# A minibinder against PaaD

The target is the phenylacetic acid degradation protein PaaD from an Acidimicrobiaceae bacterium.

Target sequence: MDVDVDVEQLLAGHGTSLRWMTNVANDDDCFGHVQSLHDADTAAQQLGIELREAGAGTAIVALTVAQQHLGSLGQLHGGVLFTVADVAMSYAGNSRGGTAMAIRAAIDYIDAASTGDVLVATAVEHSLRGKAGIYDVAIRTESDDRLIATFRGNTLRLR

Starting binder: DEEEEERIKRLVRLFKRRIKRMAKNFKELIKNNPSMSEDDQKLLKKYYQKEVKSAKKMLKKQLKNFFGMDVNDEEVEELLEKVD

A model of the two together, with the target as the first chain:
């Protein structure tokens, strides 16, 4: 029995969805601020990137891989994967307010992802020295033990 | 070192926040749907429990990935309890 399908049908009957597990009331400054950033992030919204959590210098976002995310070889497009990592870094880097912009990023593509995979990107601040920040992101499939990508980005705080 | 310990704590705190938020959202969903049958509540609770287990598994993997930490399930529970 697929619990996810049964629960999705149940929740639809009550006018809601499985997103309730990740849609949370704002009860701290970092999450509330990052939620505002995510609400304004039309690129992330169009791709279906979900904000799951944020804290000081940290963020979790997720993407359920769907047909529109696939590249020419029938697997998750590398540019979409880069975007997921970049969004996670941006939310972590701006988690405390102010404005931090990416100035460099590198991704290592480790494994492929296919439709139905739920990708979880976790961003962690490695360092913040004056205006210069370094962030690490790791992307894993939620259902099994596969590392999909690692990413390192450099940010510069404008204010 | 002390900087690395703080980064570890931030990662654990991030997942602790996520788990606490799931619990709050589950409680609110039950509260806001008082006509939901007992069977439907059990199904929803099973899903909630599955998602909490998934979050804890993800924390375990990310501790390995970011910090080279190999922790078992009991150690994950201890970290989640101890970190504010």
């Amino acid at each position: 029995m697929d619990v996810d399908v049964d629960v999705e049908q149940l929740l639809a009957g009550h006018g809601t969805s499985l997103r309730w597990m990740t849609n949370v009331a704002n009860d701290d400054d970092c999450f509330g601020h990052v939620q505002s950033l995510h609400d304004a992030d039309t690129a992330a919204q169009q791709l279906g990137i979900e904000l799951r959590e944020a804290g000081a210098g940290t963020a979790i976002v997720a993407l359920t891989v769907a047909q529109q995310h696939l590249g020419s070889l029938g697997q998750l497009h590398g540019g979409v994967l880069f975007t997921v990592a970049d969004v996670a870094m941006s939310y972590a880097g701006n988690s405390r307010g102010g404005t931090a912009m990416a100035i460099r990023a590198a991704i290592d593509y480790i494994d492929a992802a296919s439709t139905g995979d739920v990708l979880v990107a976790t961003a962690v601040e490695h360092s913040l020295r004056g205006k210069a920040g370094i962030y690490d992101v790791a992307i894993r499939t939620e259902s099994d033990d596969r590392l999909i990508a690692t990413f390192r980005g450099n940010t510069l705080r404008l204010r | 070192d002390e900087e690395e310990e703080e980064r570890i704590k931030r990662l654990v705190r991030l997942f602790k926040r996520r788990i606490k938020r799931m619990a709050k959202n589950f409680k609110e969903l039950i509260k806001n749907n008082p006509s939901m049958s007992e069977d439907d509540q059990k199904l929803l609770k099973k899903y909630y429990q599955k998602e909490v287990k998934s979050a804890k598994k993800m924390l375990k993997k990310q501790l390995k990935n970011f910090f080279g930490m190999d922790v078992n399930d009991e150690e994950v529970e201890e970290l989640l309890e101890k970190v504010d």

All structures and binding outcomes here are computed predictions, not measurements.

## The binder's second helix

The first trial mutates aspartate 40 to valine, lysine 50 to asparagine and methionine 58 to lysine. This is predicted to be highly detrimental to binding, and the variant has no reliable pose. In the starting binder, Asp40 rests on target Leu10, Lys50 forms a salt bridge with target Asp4, and Met58 lies against target Val120, Arg140 and Glu142. Burying a lysine beside a valine and an arginine could be costly, but no mutation is tested alone. The starting binder remains the best design so far.

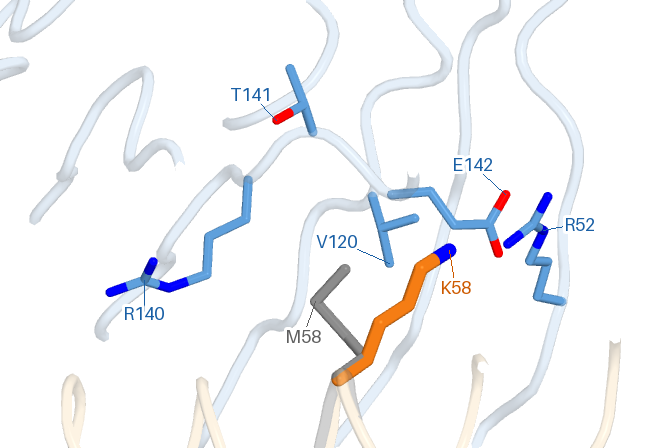
Methionine 58 to lysine, overlaid on the earlier pose near Val120, Arg140 and Glu142, with the old side chain gray, the new one orange and target residues blue. Each close-up shows one of several predicted models, with close polar atoms joined by dashes; the text goes by what most predictions agree on, which may be fewer bonds.

Mutating glutamate 51 to lysine and lysine 57 to arginine greatly weakens predicted binding, and the pair is dropped. Binder Glu51 touches target Met21 and sits near the like charges of target Asp4 and Glu142, while Lys57 only grazes target Ser143. A lysine at 51 ought to relieve that repulsion, so the old contacts do not explain why no convincing complex forms.

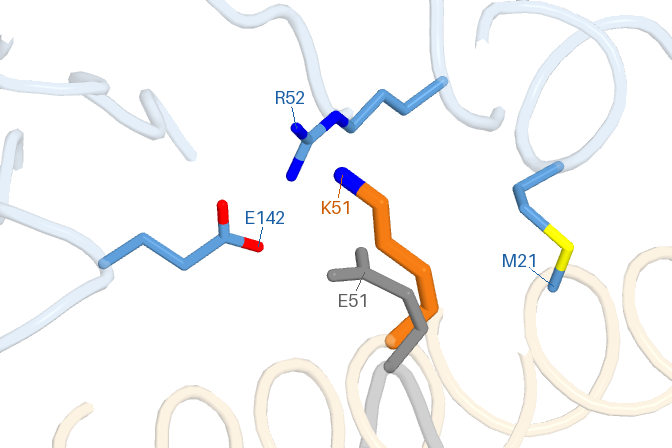
Glutamate 51 to lysine, overlaid on the earlier pose near target Met21, Arg52 and Glu142.

## The first helix and the surface around target Glu53

If arginine 18 were mutated to aspartate, arginine 21 to leucine and methionine 36 to glutamine, binding would probably be severely compromised. The pose becomes uncertain, and the set is discarded. Binder Arg18 lies against target Arg52 and Glu53, Arg21 forms salt bridges with target Asp28 and Glu53, and Met36, in the loop, touches target His14. Removing positive charges and adding a negative one plausibly suits this acidic patch poorly.

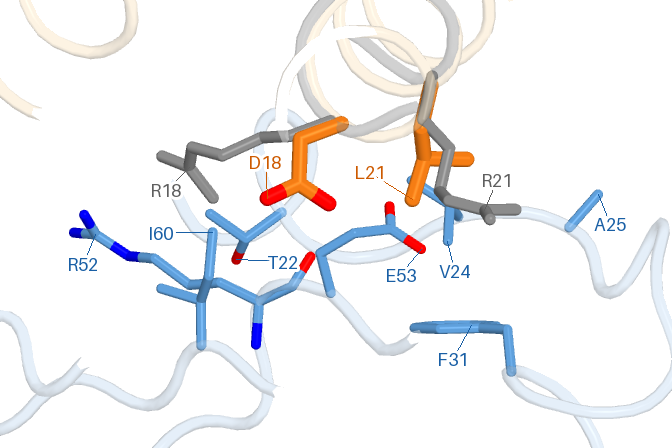
Arginine 21 to leucine and arginine 18 to aspartate, overlaid on the earlier pose near target Phe31, Arg52 and Glu53.

Checked in silico, asparagine 25 to glutamine with methionine 58 to leucine looks like a downgrade, and is not kept. Binder Asn25 hydrogen bonds to the backbone of target Trp20, whereas the longer glutamine finds no lasting partner. Leu58 keeps target Val120 and Arg140 but loses Glu142. Binder Met22 and Phe26 also lose their hold on the target's Trp20 and Met21 loop, which may contribute.

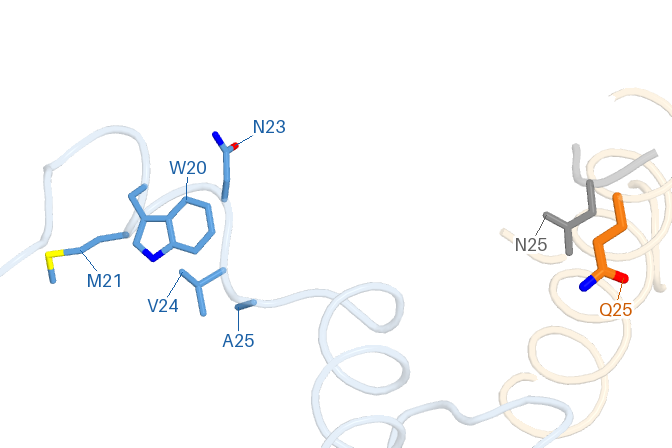
Asparagine 25 to glutamine beside target Trp20, Met21 and Val24.

Modeling suggests that with arginine 7 to aspartate and leucine 14 to alanine, the binder loses much of its affinity. No dependable pose emerges, so the starting binder stands. Its Arg7 leans on target His126, and its Leu14 nestles among target Glu53, Ala54, Thr58, Ala59 and Ile60. Alanine would leave that strand surface largely uncovered, though the charge reversal at 7 may share the blame.

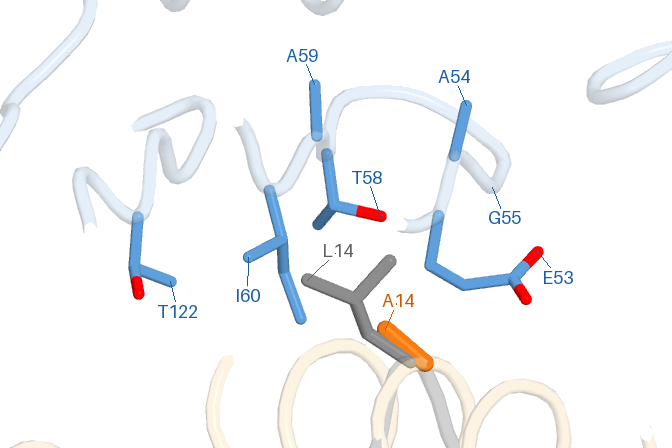
Leucine 14 to alanine, overlaid on the earlier pose near target Ala54, Thr58, Ala59 and Ile60.

Applied together, arginine 18 to tyrosine, asparagine 25 to glutamine and glutamate 51 to lysine are predicted to benefit binding, giving a new best design so far. Binder Arg18 faced the like charge of target Arg52. Tyr18 hydrogen bonds to that arginine instead, and its ring also reaches target Trp20 and Ile60. Gln25 touches Trp20 without the old backbone bond, and Lys51 forms a salt bridge with target Glu142, despite lying near Arg52. Both Gln25 and Lys51 appeared in losing variants, so their value may depend on the accompanying mutations.

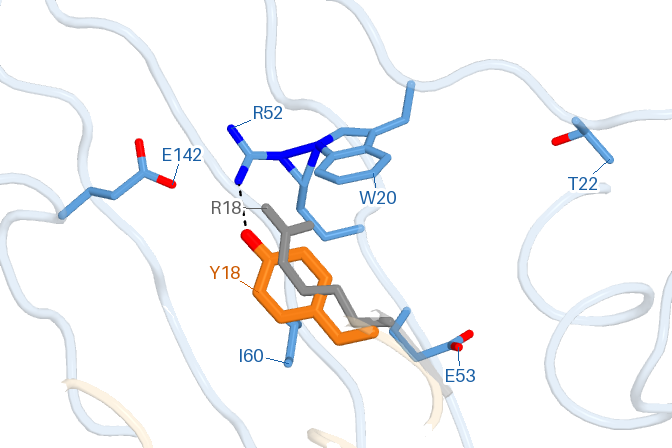
Arginine 18 to tyrosine among target Trp20, Arg52, Glu53 and Ile60.

Mutating tyrosine 18 to valine, lysine 24 to tyrosine and lysine 50 to histidine has little effect on predicted binding, and the best design so far is unchanged. Binder Val18 touches only target Glu53. Tyr24 trades a hydrogen bond to the backbone of target Ala25 for packing against Val24, and His50 gives up the salt bridge to target Asp4. New contacts, from binder Arg21 to target Trp20 and binder Glu28 to target Met21, may compensate. Since valine is tolerated here, being uncharged may matter more at 18 than having a ring.

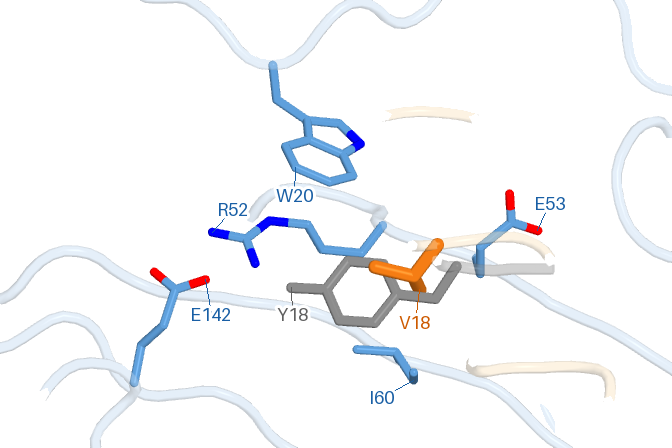
Tyrosine 18 to valine near target Trp20, Arg52, Glu53 and Ile60.

If arginine 21 became phenylalanine and glutamine 62 became serine, binding would probably suffer badly. The model cannot place this variant with confidence, and it is set aside. Phenylalanine might still meet target Phe31, but cannot replace binder Arg21's salt bridge to target Glu53. On the second helix, serine is probably too short for Gln62's hydrogen bonds to target Thr122 and the backbone of Ala138. Either loss could be responsible.

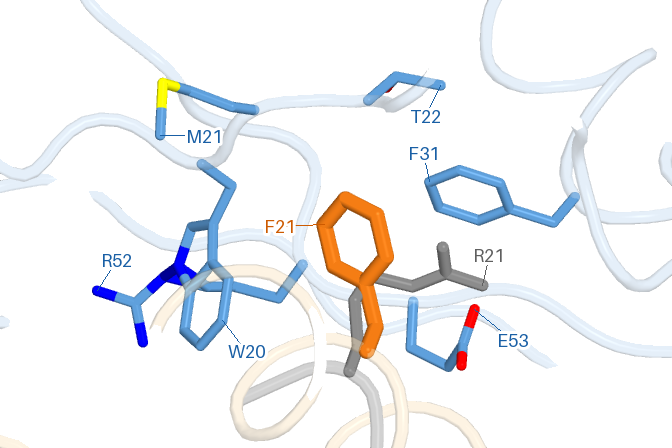
Arginine 21 to phenylalanine, overlaid on the earlier pose near target Trp20, Phe31 and Glu53.

## The connecting loop and the flanks of the interface

In silico, leucine 29 to isoleucine with asparagine 33 to aspartate looks like an upgrade, and both are carried forward. Late in the binder's first helix, Ile29 only brushes the target, where leucine packed against target Leu11 and Met21. In the loop, Asp33 hydrogen bonds to target His14, which asparagine scarcely reached. A carboxylate is a good partner for histidine, so this bond is a plausible source of the gain. Binder Arg21 also picks up target Trp20.

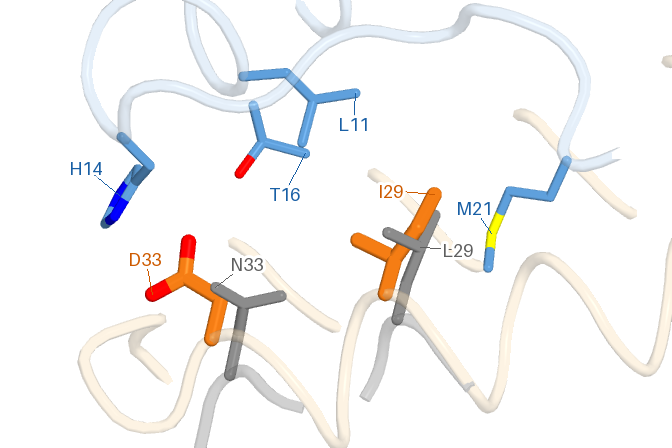
Leucine 29 to isoleucine and asparagine 33 to aspartate near target Leu11, His14, Thr16 and Met21.

Modeling indicates that with leucine 43 to tryptophan and phenylalanine 66 to methionine, the binder loses a great deal of affinity, so neither is kept. On the second helix, Leu43 fits against target Asp6 and Val7, where the bulkier tryptophan makes no stable contact. Phe66 spreads over target Thr122, Val124, Asp136, Val137 and Ala138, while methionine keeps only Val124 and Asp136. The binder shifts, and its Tyr18, Arg21 and Met22 let go of target Trp20, suggesting that poor fit at the flanks can disturb the center.

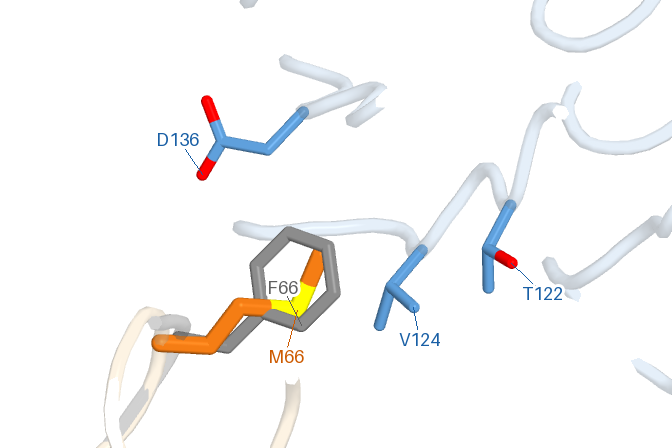
Phenylalanine 66 to methionine near target Thr122, Val124 and Asp136, with the old binder overlaid on the new pose.

Mutating arginine 17 to aspartate and lysine 51 to glutamine is predicted to be very harmful to binding. It leaves no credible pose and is rejected. On the first helix, Arg17 forms salt bridges with target Asp27 and Asp28 and lies against Glu53, so an aspartate would probably be repelled. Binder Gln51 also cannot keep the salt bridge to target Glu142.

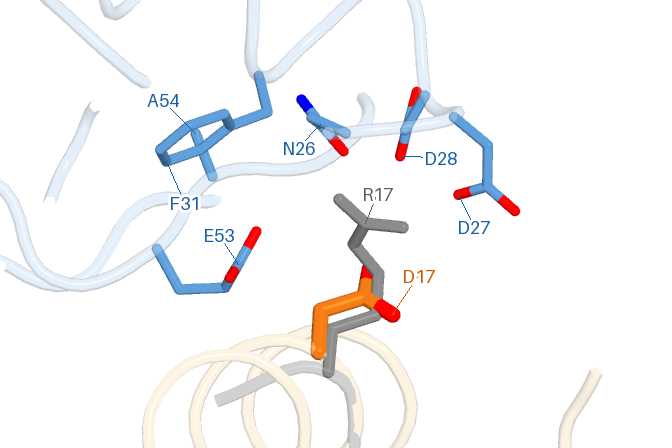
Arginine 17 to aspartate, overlaid on the earlier pose near target Asp27, Asp28 and Glu53.

Changing aspartate 33 to phenylalanine and tyrosine 47 to alanine weakens predicted binding, and the best design so far stays. Binder Phe33 loses the bond to target His14. On the second helix, Tyr47 covers target Val3, Asp4, Val7 and Leu18, a mostly hydrophobic patch that alanine does not reach. The first helix again loses target Trp20, and a new hydrogen bond from binder Gln62 to target Arg140 apparently cannot make up for it.

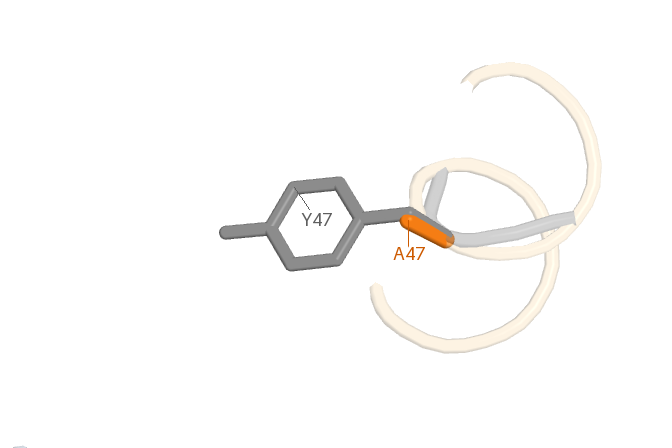
Tyrosine 47 to alanine, with the old binder overlaid on the new pose and no target residue close enough to draw.

## The second helix near target Arg140

If serine 54 were mutated to aspartate and lysine 61 to serine, binding would probably improve, and this becomes the best design so far. Binder Ser61 stays against target Arg140 and adds a hydrogen bond to target Asp145, while binder Gln62 gains packing against Arg140. Removing a lysine from beside that arginine may ease repulsion. Binder Asp54 now touches target Glu142, a like charge, so its contact offers no clear explanation. The gain comes even though binder Lys50 loses its salt bridge to target Asp4.

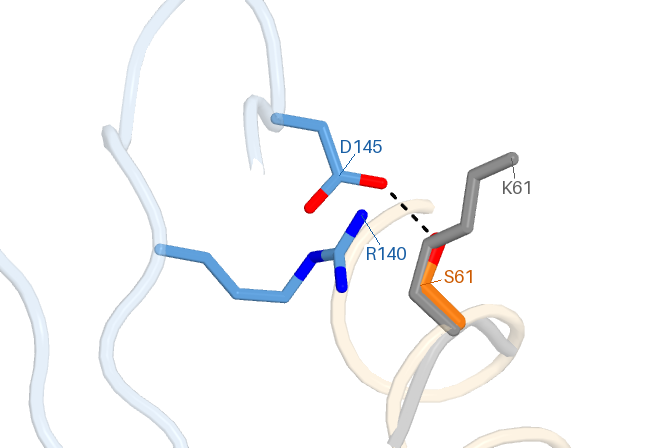
Lysine 61 to serine beside target Arg140 and Asp145.

Checked in silico, methionine 58 to leucine with glutamine 62 to leucine looks like a major downgrade, with no trustworthy pose, and is dropped. Binder Met58 rests on target Val120 and Arg140, and a leucine at 62 cannot hydrogen bond to target Thr122 or Ala138. Leu58 still allowed a pose in an earlier variant, which casts suspicion on losing Gln62 without proving it.

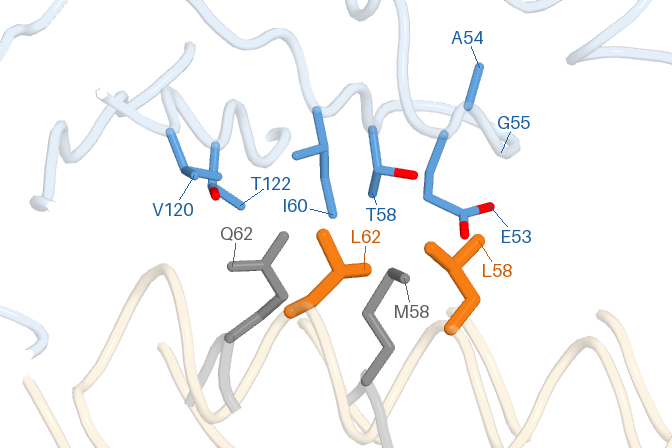
Methionine 58 to leucine and glutamine 62 to leucine, overlaid on the earlier pose near target Ile60, Val120 and Thr122.

Modeling suggests that with glutamine 25 to methionine, asparagine 65 to phenylalanine and phenylalanine 66 to threonine, the binder loses affinity, so these are not kept. Binder Met25 gains target Met21. Phe65 covers target Asp136, Val137, Ala138 and Thr150, which asparagine hardly touched, but Thr66 keeps only target Val124. Binder Gln62 also loses its hydrogen bonds, so a ring at 65 does not seem to substitute for one at 66.

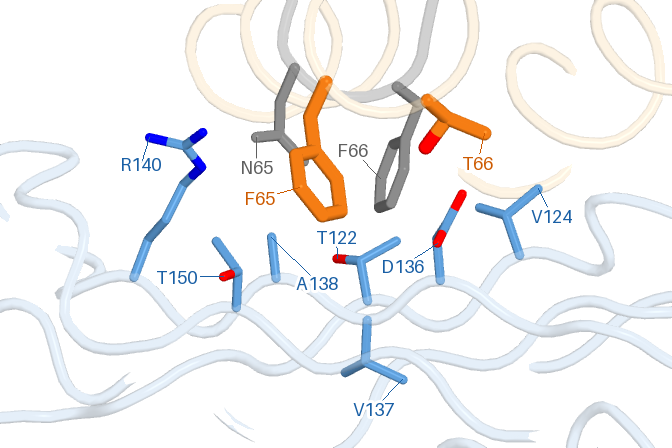
Phenylalanine 66 to threonine and asparagine 65 to phenylalanine near target Val124, Asp136, Ala138 and Thr150.

## The whole interface

The best design overall carries Tyr18, Gln25, Ile29, Asp33, Lys51, Asp54 and Ser61. It is predicted to bind far better than the starting binder, with a confidently modeled interface.

Final binder: DEEEEERIKRLVRLFKRYIKRMAKQFKEIIKNDPSMSEDDQKLLKKYYQKKVKDAKKMLKSQLKNFFGMDVNDEEVEELLEKVD

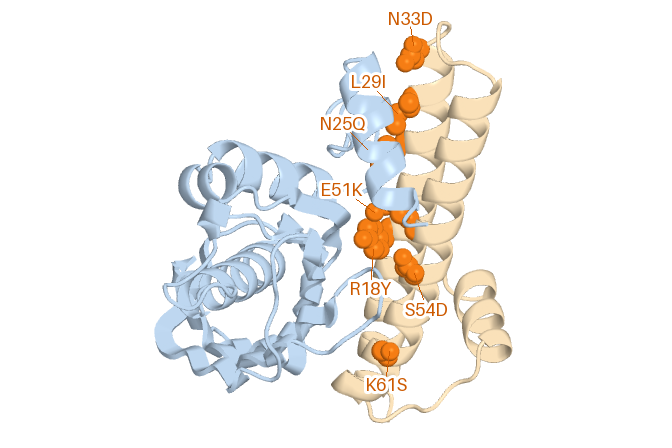
The final complex, with the target pale blue, the binder pale orange and side chains that differ from the start as orange spheres.

Because mutations came in groups, each position's role is an inference. The predictions favor hydrophobic side chains that fit closely: binder Leu14, Met58 and Phe66 on the target's strands, and Leu43 and Tyr47 against its helix around Val7. They favor arginines at binder positions 17 and 21 facing target Asp28 and Glu53, and an uncharged residue such as tyrosine at 18 beside target Arg52.

The preferred polar partners are binder Gln62 for target Thr122 and Ala138, Asp33 for target His14, Ser61 for target Asp145 and, in the company of Tyr18, Lys51 for target Glu142. The salt bridge from binder Lys50 appears dispensable. The predictions argue against aspartates facing the acidic patch, smaller side chains at 14, 47 or 66, a bulky one at 43, and any residue at 62 that cannot keep its hydrogen bonds.